Substitutions in an antibody Fv against a cyanobacterial DUF4926 protein

The target was a DUF4926 domain-containing protein from Cyanobacteriota, possibly just one domain of it.

Target sequence: MIKPELFDLVELLINLPEAKQFVGSQGTIVECFDNGKYEVEFSNEEGETIALCTLSEKEFIVVWQAKTKTWLSVSERL

Starting Fv, numbered sequentially along each chain: VH: EVQLEQSGAELMKPGASVKISCKATGYDFSNYWMEWIKQRPGHSLEWIGEILPSYGLQYYNEKVKGKVTFTADASSNTAYMQLSSLTSEDSAVYYCARDTRVFDYWGQGTTLTVSS VL: DIELTQSPATLSVTPGDSVSLSCRASQSVQGFLHWYQQKSHESPRLLIKYASTLMSGIPSRFSGSGSGTDFTLSINSVETEDFGVYFCQQDNSDPYTFGGGTKLDIK

Every structure and binding outcome here comes from prediction, and nothing was measured.

The first mutant was heavy R101P, in CDR-H3, where the arginine lay against target L16 and hydrogen-bonded to the backbone of target T54. What followed for predicted binding was no net change, and the starting design remained the running best. Proline only grazed target L16, T54 and E59. Since losing the arginine's contacts cost so little, they may have been offset by the price of accommodating a long, charged side chain.

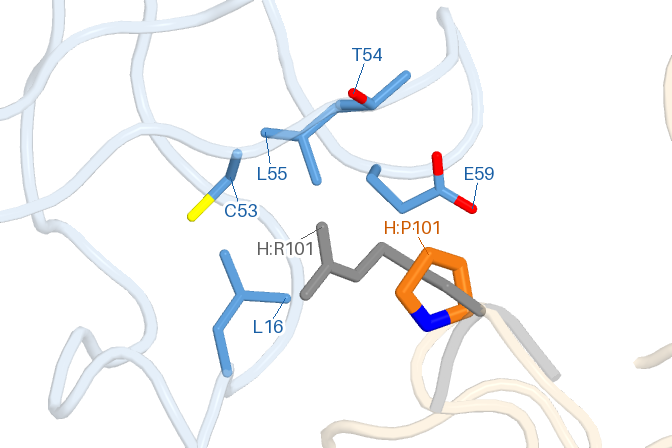
Heavy R101P near target L16, T54 and E59, with the old side chain in gray, the new one in orange and target residues in blue. Throughout, dashed lines are the polar contacts of just the one model drawn; the text counts only contacts that most of the models share.

Heavy W33Y/L52F changed two residues together. W33, in CDR-H1, rested on target K58 and hydrogen-bonded to its backbone, while L52, in CDR-H2, packed against target I14. This mutant was predicted to perform far worse than the running best. It could not be placed reliably on the target, so there were no contacts to interpret, and the pair alone could not show which substitution was responsible.

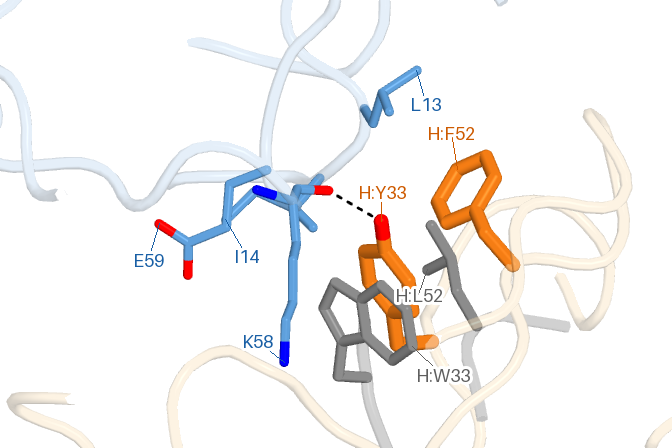
Heavy W33Y/L52F with target L13, I14, K58 and E59.

Heavy L52D put a carboxylate in place of the leucine that met target I14. With it swapped in, the Fv came out a far weaker binder in the prediction. Again no dependable binding arrangement emerged. A plausible reason is that aspartate gives up a hydrophobic contact and is costly to strip of water beside target L13 and I14.

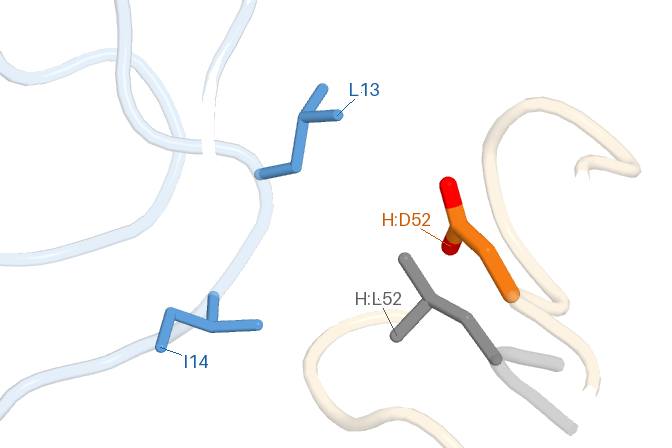
Heavy L52D beside target L13 and I14.

Heavy W33Q removed the indole that lay on target K58 and bonded to its backbone. Computed binding was essentially unaffected. Glutamine only brushed target K58 and E59, and the hydrogen bond was gone. The tryptophan was apparently dispensable, perhaps because several other Fv residues also held that lysine.

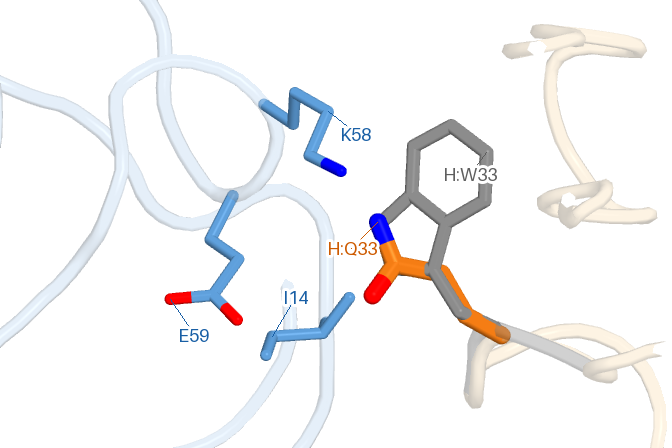
Heavy W33Q with target I14, K58 and E59.

Light K49Q neutralized a framework lysine that formed a salt bridge with target E18. Predicted binding moved neither up nor down to any real extent. The glutamine found no lasting contact with the target, suggesting that the bridge was worth little, as is common when water competes for both charges.

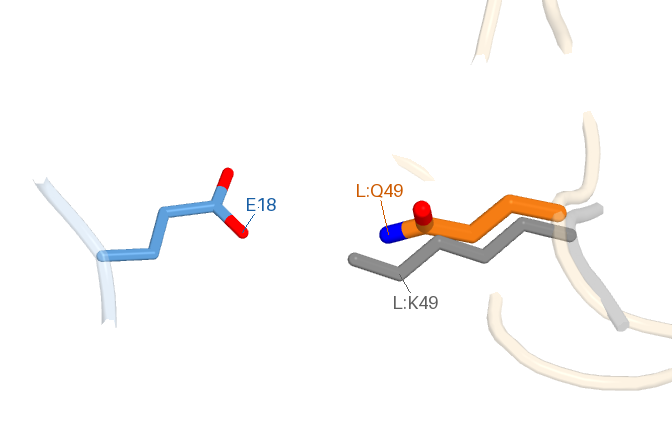
Light K49Q opposite target E18.

Light K49R kept a positive charge in place of the same bridging lysine. Relative to the running best, it was predicted to be neutral for binding. Arginine preserved the salt bridge to target E18. With lysine, arginine and glutamine all faring alike, this position seemed to have little influence.

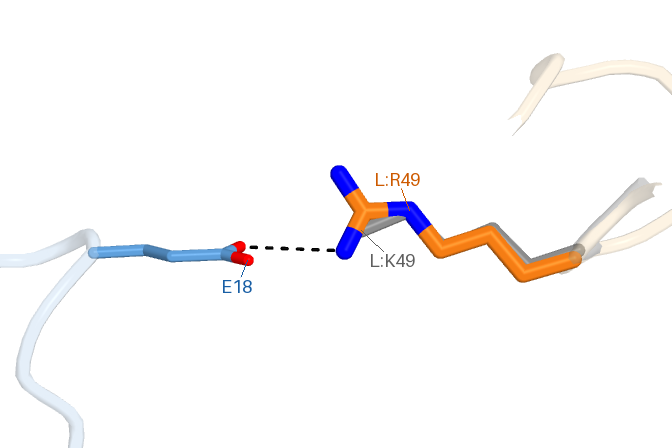
Light K49R opposite target E18.

Heavy Y32F took the hydroxyl off a CDR-H1 tyrosine that leaned on target N15 and P17. The result in the model was no net effect on binding. Phenylalanine sat against the same two residues, so the ring probably supplied whatever this position contributed.

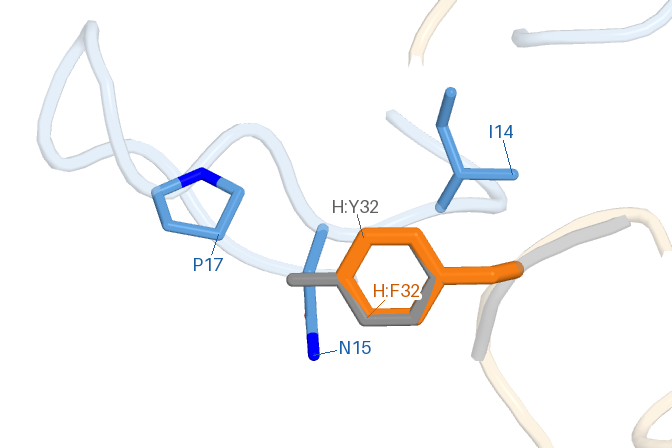
Heavy Y32F against target N15 and P17.

Heavy R101Y placed an aromatic ring where arginine touched target L16 and the T54 backbone. Its computed performance against the target fell far below that of the running best. The prediction gave no trustworthy placement of the Fv. Given that the compact proline had been tolerated, a bulky, rigid ring may simply not have fitted where a flexible arginine could.

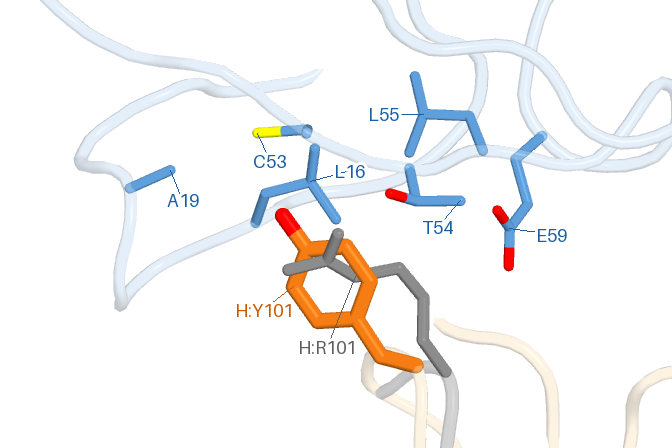
Heavy R101Y with target L16, A19, T54, L55 and E59.

Heavy R101Q offered a shorter, neutral side chain at that same contact with target L16 and T54. The swap gave a far stronger predicted binder, which became the running best. Glutamine kept both the packing on L16 and the hydrogen bond to the T54 backbone, and it also lay against target E59 and hydrogen-bonded to it. The site seemed to reward a slender polar group of the right reach. On that reading, proline was too short and had no donor, tyrosine was too bulky, and arginine was poorly placed to engage E59 despite its complementary charge.

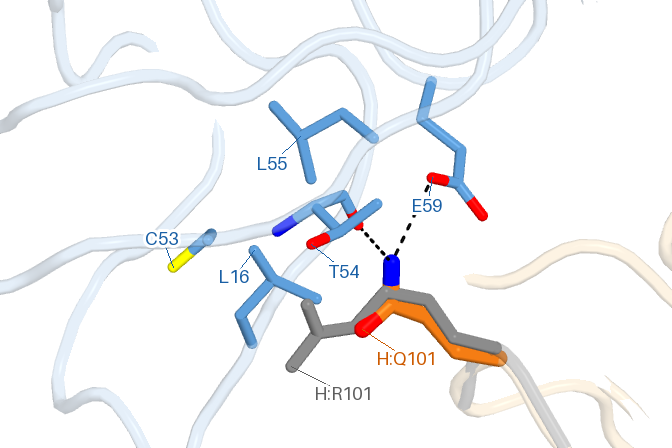
Heavy R101Q among target L16, T54, L55 and E59.

On the heavy R101Q background, light N92D altered a CDR-L3 asparagine that packed against target N35 and hydrogen-bonded to it. Modelled binding was much the same, and the substitution was not kept. Aspartate made both contacts, presumably because it has nearly the same shape and can still accept a hydrogen bond.

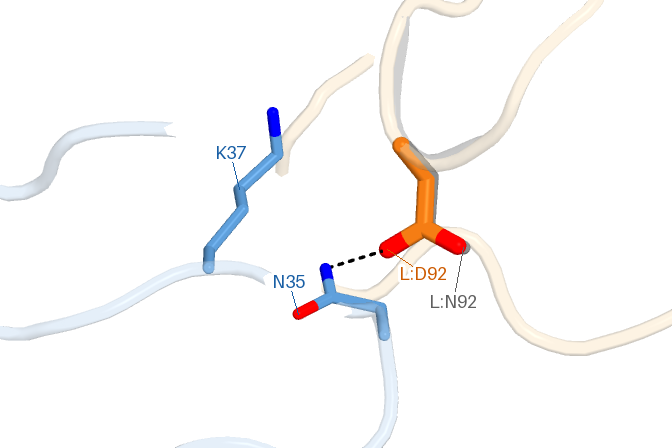
Light N92D near target N35 and K37.

The next mutant combined heavy Q58K, in CDR-H2, with light S93R, in CDR-L3. Neither original residue had a persistent contact with the target. Predicted binding went up, and both substitutions joined heavy R101Q in the running best. Heavy K58 still stayed clear of the target, whereas light R93 reached the backbone of target D34 with a hydrogen bond and packed against target N35. Those contacts made the arginine the more likely contributor, although added positive charge at either position might suit this acidic target. Neither was tested alone, so the gain belonged to the pair.

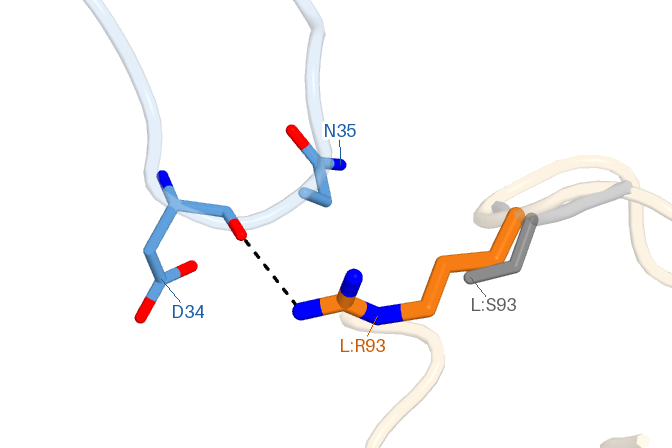
Light S93R with target D34 and N35.

Heavy E50A/light N92H altered two separate contacts. Heavy E50, in CDR-H2, lay against target K58 and formed a salt bridge with it, while light N92 packed and hydrogen-bonded at target N35. The pair was predicted to be detrimental to binding and was dropped. Histidine retained the contacts with N35 and added a backbone hydrogen bond, but alanine scarcely reached K58. That lysine also lost its bridge to light D94 and paired instead with heavy E35 and D99. Meanwhile heavy D99 came close to the like charge of target E59, and heavy L52 lost contact with target I14. Disruption around the lysine looked the likelier cause, but the two substitutions were not separated.

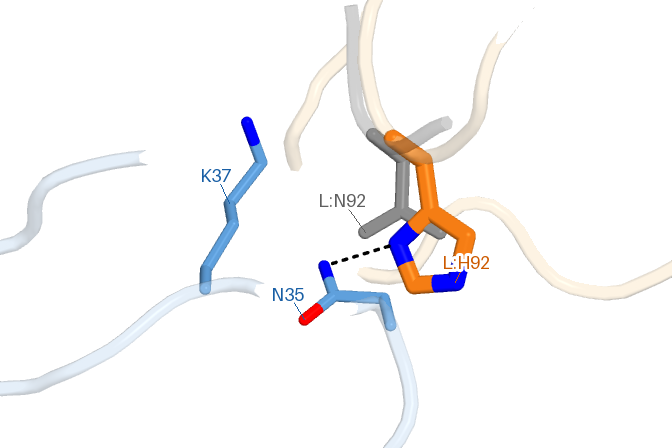
Light N92H near target N35 and K37.

Heavy W33Y was then made by itself on the running best, replacing the tryptophan that packed on target K58 and bonded to its backbone. The prediction showed an enhancement of binding, and the tyrosine was carried forward. It maintained both interactions with K58 and added packing against target I14. Tryptophan and glutamine had both lacked that contact, which may explain why they fared alike and tyrosine did better. The result also pointed to heavy L52F as the trouble in the earlier W33Y/L52F mutant, though the background had changed and the two rings might have been incompatible only in combination.

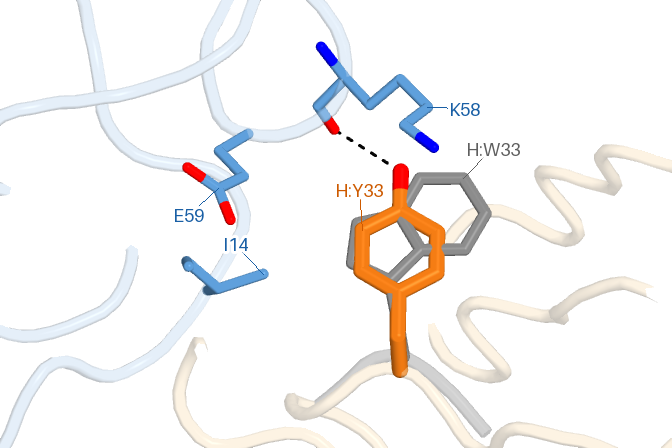
Heavy W33Y with target I14, K58 and E59.

Light Q30N shortened a CDR-L1 glutamine that had hydrogen-bonded to target D34 in the starting design but by now only skimmed D34 and N35. The mutant performed on par with the running best in the prediction and was not adopted. Asparagine kept just a glancing contact with target N35, so there had probably been little to lose.

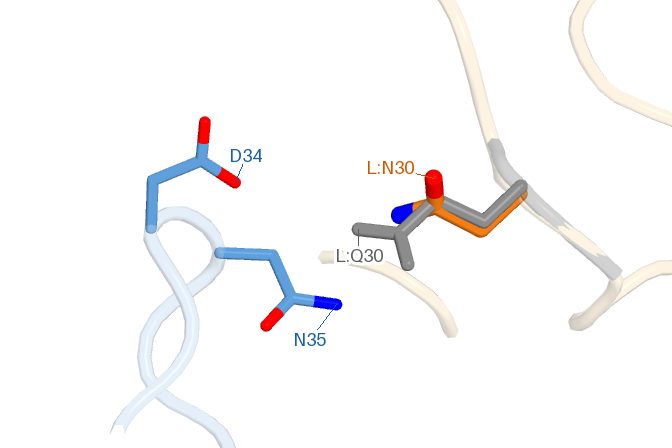
Light Q30N near target D34 and N35.

Heavy N31G removed the side chain of a CDR-H1 residue that packed against target V23 and shared a backbone-to-backbone hydrogen bond with target N15. With glycine there, the Fv was expected to bind about as well as the running best, which stayed unchanged. The V23 contact disappeared while the main-chain bond survived, suggesting that the side chain added little.

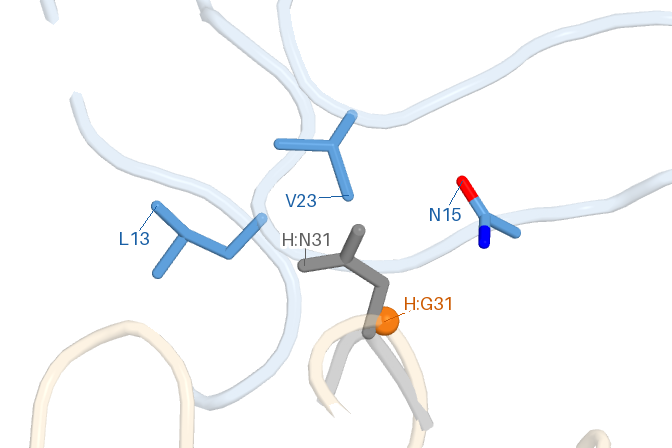
Heavy N31G with target N15 and V23.

The best design overall carried heavy W33Y/Q58K/R101Q and light S93R. It was predicted to bind far better than the starting Fv, with a well-defined modelled interface.

Final sequence: VH: EVQLEQSGAELMKPGASVKISCKATGYDFSNYYMEWIKQRPGHSLEWIGEILPSYGLKYYNEKVKGKVTFTADASSNTAYMQLSSLTSEDSAVYYCARDTQVFDYWGQGTTLTVSS VL: DIELTQSPATLSVTPGDSVSLSCRASQSVQGFLHWYQQKSHESPRLLIKYASTLMSGIPSRFSGSGSGTDFTLSINSVETEDFGVYFCQQDNRDPYTFGGGTKLDIK

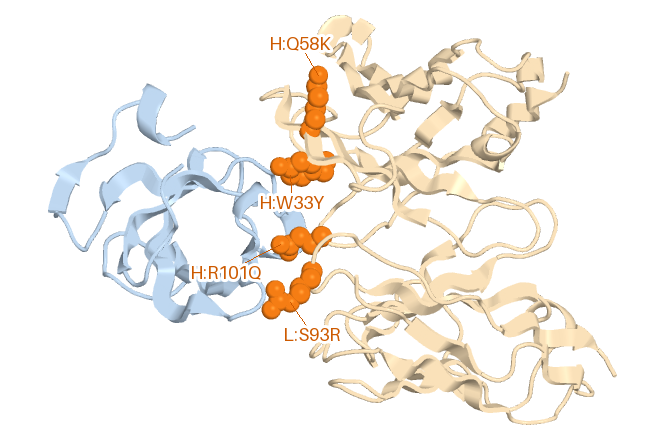
The final complex, with the target in pale blue, the Fv in pale orange and the side chains that differ from the start as orange spheres.

The predictions favored, most clearly, a medium-length neutral amide at heavy 101, able to pack on target L16 while hydrogen-bonding to T54 and E59. They favored tyrosine at heavy 33, spanning target I14 and K58, and leucine at heavy 52, which joined heavy Y55 on the hydrophobic patch of target L13, I14 and L78. Target K58 was held by the carboxylates of heavy E50 and light D94 and the tyrosines at heavy 33, heavy 59 and light 96, an arrangement that seemed worth preserving. At target D34 and N35, the models favored a hydrogen-bonding residue at light 92 and a long donor such as arginine at light 93, the latter supported only together with heavy Q58K.

Light 30, light 49 and heavy 31 tolerated the changes tried, and either phenylalanine or tyrosine served at heavy 32. The predictions argued against a bulky ring at heavy 101 and an acid at heavy 52, and more tentatively against a ring at heavy 52 or the loss of the acid at heavy 50.